Biochemist: This site on the ABM domain-containing protein from Bacillaceae mixes greasy side chains with charged ones, spread over helices and an exposed strand. How does a nanobody cover the hydrophobic surface while satisfying the polar groups around it?

The target sequence: MIRVVAKGRLKPGVRVEDYVILAKELVAETRKEKGCLSYALHEEINDPAILTMIEEWVNEEALEQHNQSVHVLKIVPELRKLRESIEVNIYREVN

The starting nanobody, numbered sequentially rather than by an antibody scheme: EVQLVESGGGLVQPGGSLRLSCAASGFILSLLNMSWVRQAPGKGLEWIGTILLYGDIDYNPSLKSLVTISRDNSKNTLYLQMNSLRAEDTATYYCAATNTDGNASDPSNLDYWGQGTTVTVSS

Predicted starting complex, target first:
Amino acid sequence: MIRVVAKGRLKPGVRVEDYVILAKELVAETRKEKGCLSYALHEEINDPAILTMIEEWVNEEALEQHNQSVHVLKIVPELRKLRESIEVNIYREVN
Amino acid sequence: EVQLVESGGGLVQPGGSLRLSCAASGFILSLLNMSWVRQAPGKGLEWIGTILLYGDIDYNPSLKSLVTISRDNSKNTLYLQMNSLRAEDTATYYCAATNTDGNASDPSNLDYWGQGTTVTVSS
Repeated sequence: MIRVVAKGRLKPGVRVEDYVILAKELVAETRKEKGCLSYALHEEINDPAILTMIEEWVNEEALEQHNQSVHVLKIVPELRKLRESIEVNIYREVN
Repeated sequence: EVQLVESGGGLVQPGGSLRLSCAASGFILSLLNMSWVRQAPGKGLEWIGTILLYGDIDYNPSLKSLVTISRDNSKNTLYLQMNSLRAEDTATYYCAATNTDGNASDPSNLDYWGQGTTVTVSS
């Protein structure tokens, strides 16, 4: 099992609603993937321009398949137009 | 252990083409942002472009018409295709990786580096 934290910062002047509409479509399609254990958009409590996807995948292969999926290839470029940046960190639990 | 190994450099005539490869071991290329950077003799690092983990590619605008970045996930390999090469394209070419797309155009923000492969464009 791996966890992903994809922290995005919206461009100045971008309406949060416009980003959320696209991201919710991505969430809905991603949750249909067999290897997706959790996939949800979060807002930073103190900064409304920071929107973060927090994800759980069965393994790295499942995440790689997600990154090549039709819904990612369709929607992520549109999200990127609205983002100033995104930082993606991928984690394994330490036991 | 994570390693990036560039290959495909060498001597090429002006106007020629060359394809560089960067083979990764110890990690999965498609889970990082992957960059090509070059350093001409006596000069600083110049960012060429970055392929993002989701597949989008950002290029240095001054080089965009001359280069193409691609990757083959099944081979865990990054490529740089260079066309219409000129003497000023003589450099050591590096592949490098980072986890952010916002800072990848600044080579100081790249976390993992290969050893480089040298390209010499000479008549």

Structural biologist: We can compare each mutant with the reference, meaning the best design so far. All structures and effects here are computed predictions, with no laboratory measurement behind them.

Biochemist: In CDR3, binder Thr100 hydrogen-bonds to the backbone of target Ile86 and rests against Glu87. What is the binding consequence of T100S?

Structural biologist: Predicted binding is essentially unaltered, so Thr100 stays. The serine cannot be placed reliably, but it keeps a hydroxyl, which may be enough.

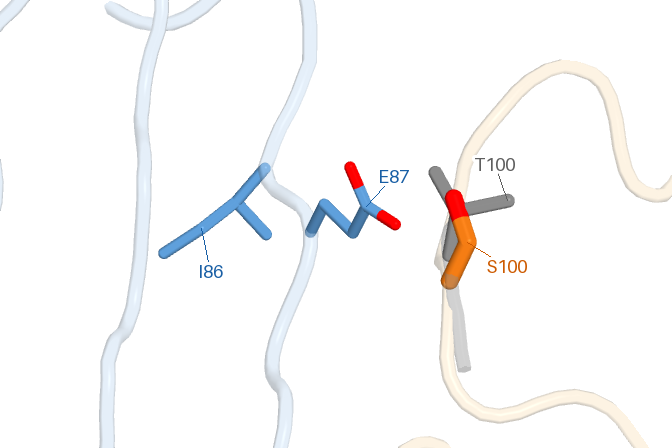
The T100S swap beside target Ile86 and Glu87, with the old side chain gray, the new one orange and target residues blue. Here and below, any dashes link polar atoms that lie close in one sampled model; some don't hold up in repeat predictions, and the text doesn't count them.

Biochemist: Binder Asp101 forms a salt bridge with target Arg80 and hydrogen-bonds to the Ile86 backbone through both main chain and side chain. Does D101L retain less affinity than the reference?

Structural biologist: Yes, it is predicted to retain less. Its pose is uncertain, but leucine can supply neither the charge nor the side-chain hydrogen bond, which probably explains the loss.

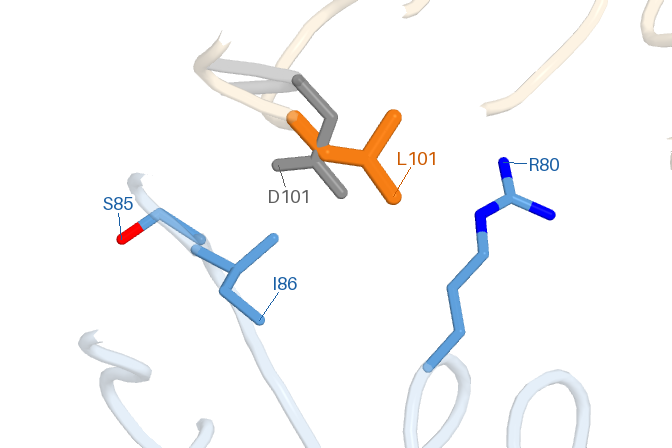
The D101L swap with target Arg80, Ser85 and Ile86.

Biochemist: Binder Asn99 pairs backbone to backbone with target Val88 and hydrogen-bonds to Asn89. Would N99Y improve, impair or maintain binding?

Structural biologist: It likely impairs it, going by the prediction. No dependable pose emerges, though a bulky ring may fit poorly where a small amide lies along the target strand.

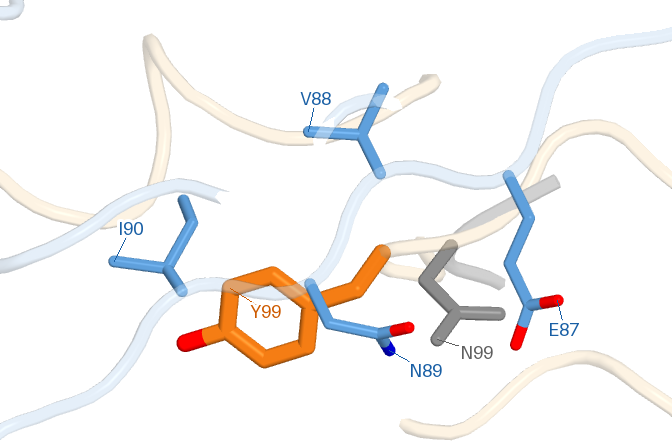
The N99Y swap with target Glu87, Val88, Asn89 and Ile90.

Biochemist: In CDR2, binder Leu52 leans on target Arg80. How would L52D change engagement?

Structural biologist: Modelled engagement is about unchanged, so Leu52 stays. Asp52 gains a salt bridge to that arginine while binder Asp58 loses its own, so the swap seems merely to trade partners.

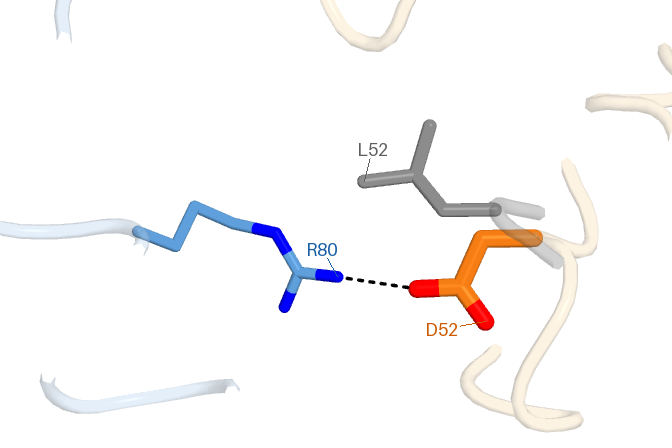
The L52D swap with target Arg80.

Biochemist: Binder Leu53 touches target Val88. Is L53M a tighter or a looser binder?

Structural biologist: Neither; predicted affinity roughly matches the reference, which keeps Leu53. Methionine covers the same valine, apparently as an equivalent hydrophobe. A hydrogen bond also appears between binder Asn73 and target Glu64, without evident benefit.

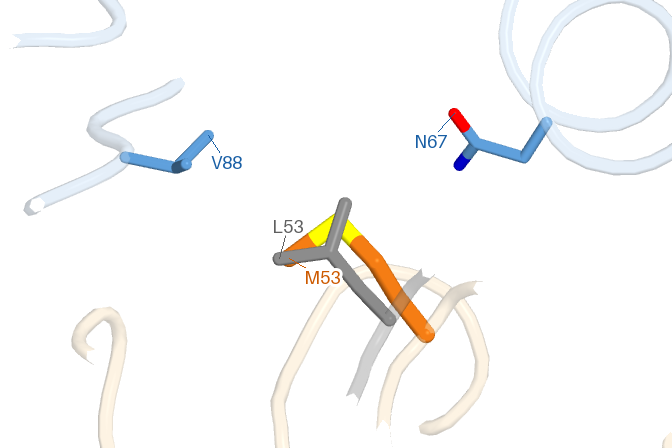
The L53M swap with target Asn67 and Val88.

Biochemist: Binder Tyr54 lies against target Asn67, Val72 and Val76. What does Y54L do to binding?

Structural biologist: It reduces predicted binding. The new contacts are unresolved, but leucine may be unable to span this helical surface as a broad, flat ring does.

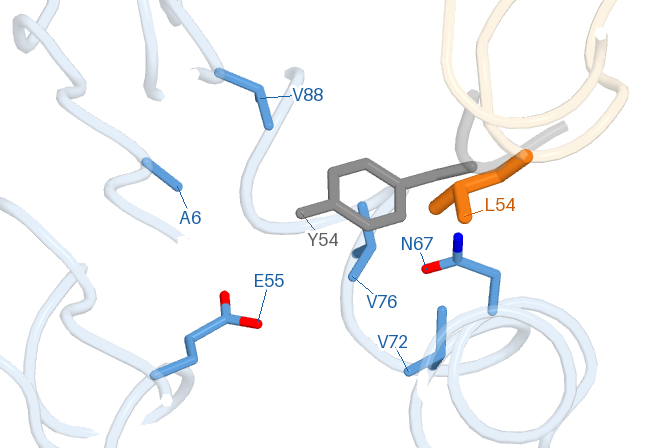
The Y54L swap amid target residues including Asn67, Val72 and Val76.

Biochemist: In CDR1, binder Leu31 contacts target Leu63 and Ile90. Does L31F hold less affinity than the reference?

Structural biologist: No, it is predicted to hold far more, and becomes the reference. Phe31 keeps those contacts and also reaches target Glu60 and Glu64. The ring probably fills the space between helix and strand more completely.

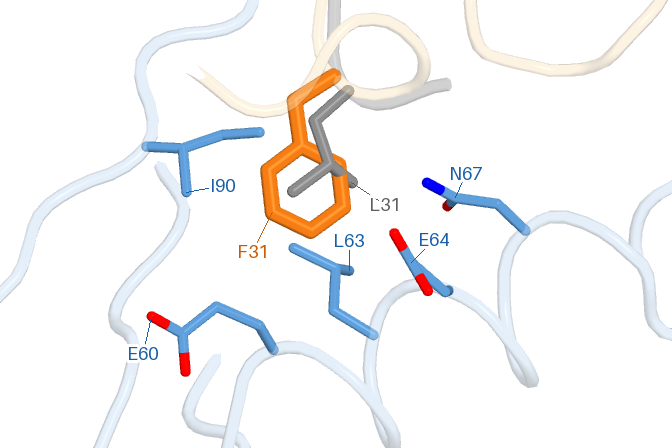
The L31F swap with target Glu60, Leu63, Glu64, Asn67 and Ile90.

Biochemist: Binder Asp56 now touches target Pro77 and forms a salt bridge with Arg80. What is your estimate for D56E?

Structural biologist: It improves computed binding, so Glu56 joins Phe31 in the reference. Its partners are the same, so the contacts alone do not explain the gain. The extra methylene may let the carboxylate reach the arginine more comfortably.

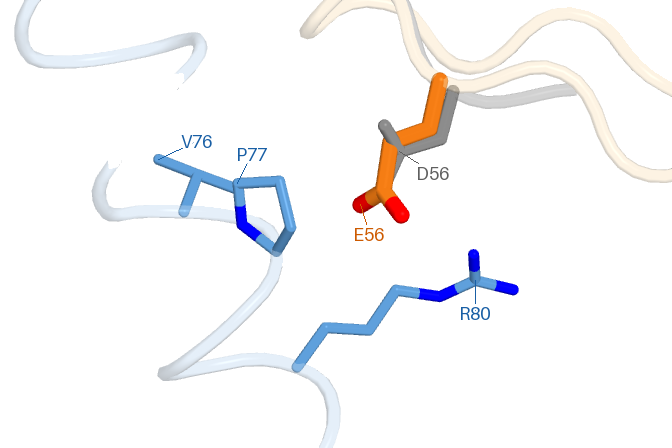
The D56E swap with target Val76, Pro77 and Arg80.

Biochemist: Back to binder Tyr54, against target Asn67, Val72 and Val76. How would Y54E alter engagement?

Structural biologist: It greatly weakens modelled engagement. Glu54 still meets the valines but loses Asn67, and binder Glu56 leaves target Pro77. Pressing a charge onto hydrophobic side chains probably adds a desolvation cost to the loss of the ring.

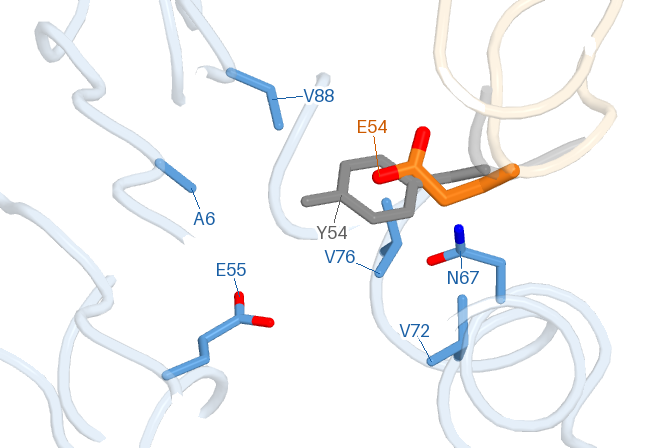
The Y54E swap amid target residues including Asn67, Val72 and Val76.

Biochemist: In CDR1, binder Ile28 rests on target Glu60. Is I28T tighter or looser?

Structural biologist: Neither, as predicted, and Ile28 stays. Threonine hydrogen-bonds to target Glu60 and touches Glu64, so polar contact seems about as useful here as nonpolar contact.

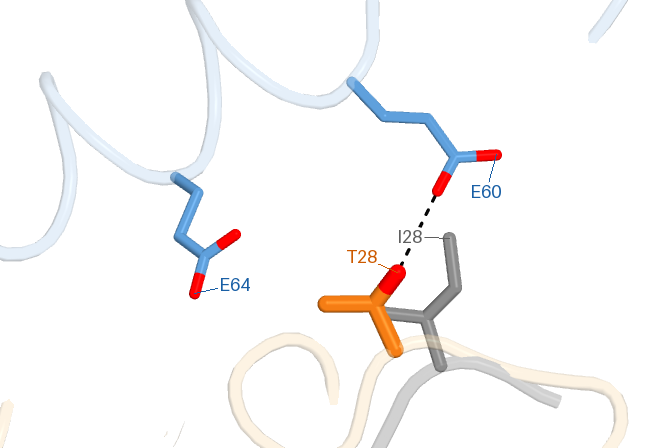
The I28T swap with target Glu60 and Glu64.

Biochemist: Binder Asp58, in CDR2, forms a salt bridge with target Arg80. How would you summarise D58E?

Structural biologist: Reduced binding is predicted. The bridge survives, but binder Glu56 loses contact with target Pro77. A longer acid here may disturb the arrangement around the arginine, so the swap that helps at position 56 does not transfer.

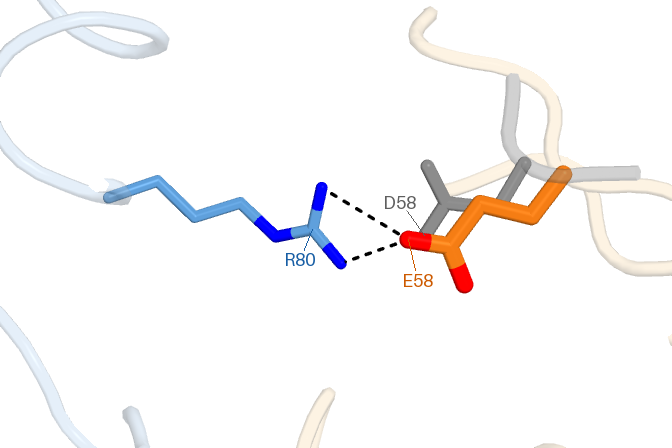
The D58E swap with target Arg80.

Biochemist: Does D58R, replacing that same bridging aspartate, retain less affinity than the reference?

Structural biologist: Yes, far less in the prediction. Binder Arg58 puts positive charge close to target Arg80, presumably turning attraction into repulsion. Binder Glu56 again slips off target Pro77.

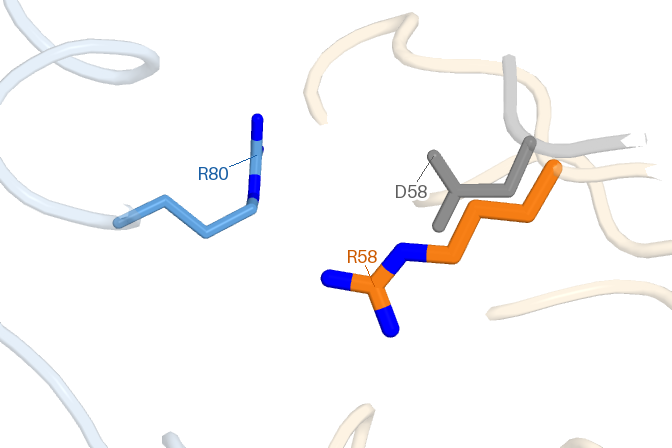
The D58R swap with target Arg80.

Biochemist: Binder Phe31 sits among target Glu60, Leu63, Glu64 and Ile90. Would F31W improve, impair or maintain binding?

Structural biologist: It is expected to impair it. Tryptophan loses Glu64 while keeping the other contacts. With leucine also trailing phenylalanine, this suggests a space of limited size that the indole overfills.

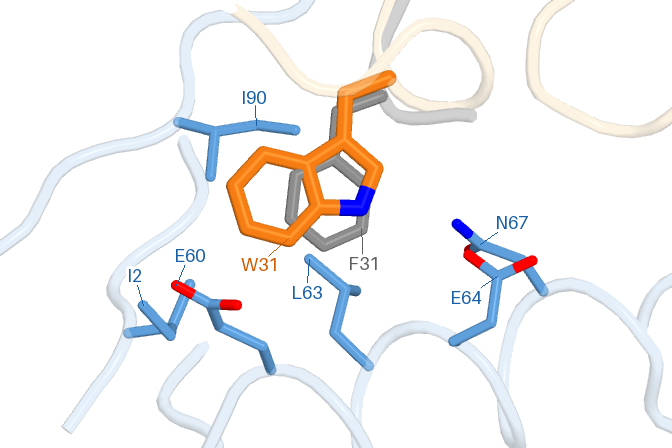
The F31W swap amid target residues including Glu60, Leu63, Glu64 and Ile90.

Biochemist: Binder Ala104, in CDR3, has no consistent contact with the target. How would A104L change engagement?

Structural biologist: It strengthens predicted engagement, and Leu104 enters the reference. The leucine only grazes target Arg80, too little to explain the gain. It might steady the loop, but that is conjecture.

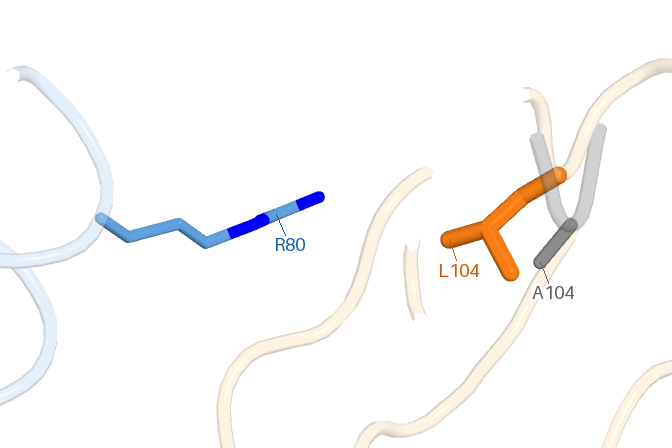
The A104L swap with target Arg80.

Biochemist: Binder Asp101 still holds target Arg80 and the Ile86 backbone. Is D101K tighter or looser?

Structural biologist: Far looser, by prediction, with no trustworthy pose. Like leucine, lysine removes the carboxylate, and it probably adds repulsion from the arginine.

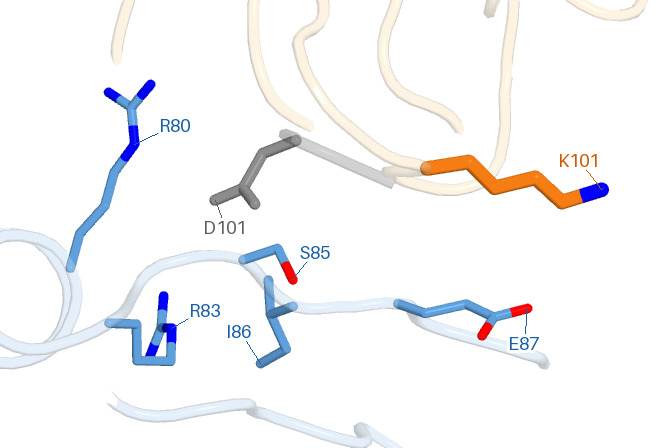
The D101K mutant laid onto the earlier design's pose, with target Arg80, Arg83, Ser85, Ile86 and Glu87.

Biochemist: Binder Tyr54 now touches target Val88 as well as Asn67, Val72 and Val76. What is the consequence of Y54W?

Structural biologist: Computed binding is about unaltered, so Tyr54 stays. Tryptophan settles against target Val76 and Ile86. Binder Asp101 gains a salt bridge to target Arg83, while binder Glu56 loses target Pro77. These changes may offset each other, and either aromatic ring seems to serve.

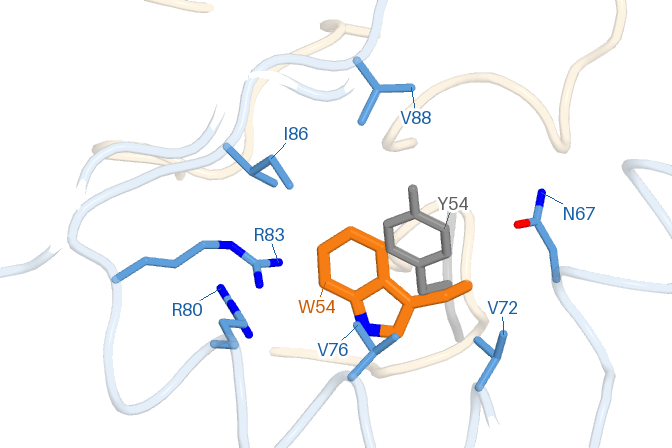
The Y54W swap amid target residues including Val76, Arg83 and Ile86.

Biochemist: Which design ranks highest overall?

Structural biologist: L31F+D56E+A104L, which is predicted to bind far better than the start. Its confidently modelled interface also includes a hydrogen bond from binder Ser30 to target Glu64.

Its sequence: EVQLVESGGGLVQPGGSLRLSCAASGFILSFLNMSWVRQAPGKGLEWIGTILLYGEIDYNPSLKSLVTISRDNSKNTLYLQMNSLRAEDTATYYCAATNTDGNLSDPSNLDYWGQGTTVTVSS

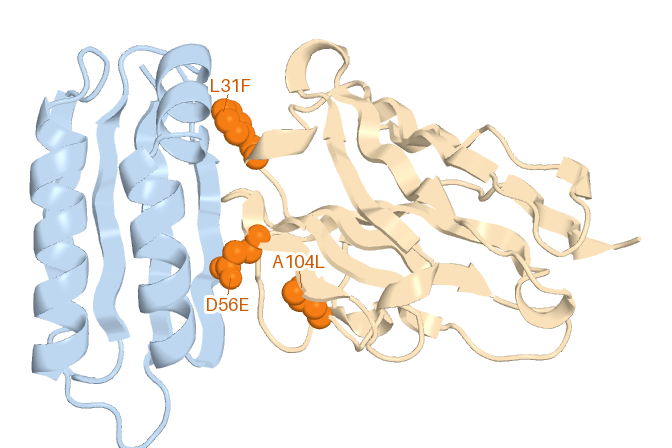
The whole final complex, target pale blue and binder pale orange, with side chains that differ from the start as orange spheres.

Biochemist: So what does this target want from a binder?

Structural biologist: The predictions favor well-fitted aromatics on the hydrophobic patches: phenylalanine at binder position 31, and tyrosine or tryptophan at 54. Around target Arg80 they favor acids, namely binder Glu56, Asp58 and Asp101, with chain length mattering at 56 and 58. Binder Asn99 through Asp101 hydrogen-bond along the target strand, and leucine is preferred to alanine at 104 for unclear reasons. Binder positions 28, 52, 53 and 100 tolerate the swaps considered.

The predictions disfavor oversized rings at 31 or 99 and leucine at 54 or 101. Above all, they argue against an acid on the valine patch at 54, and against positive charge at 58 or 101, facing target Arg80.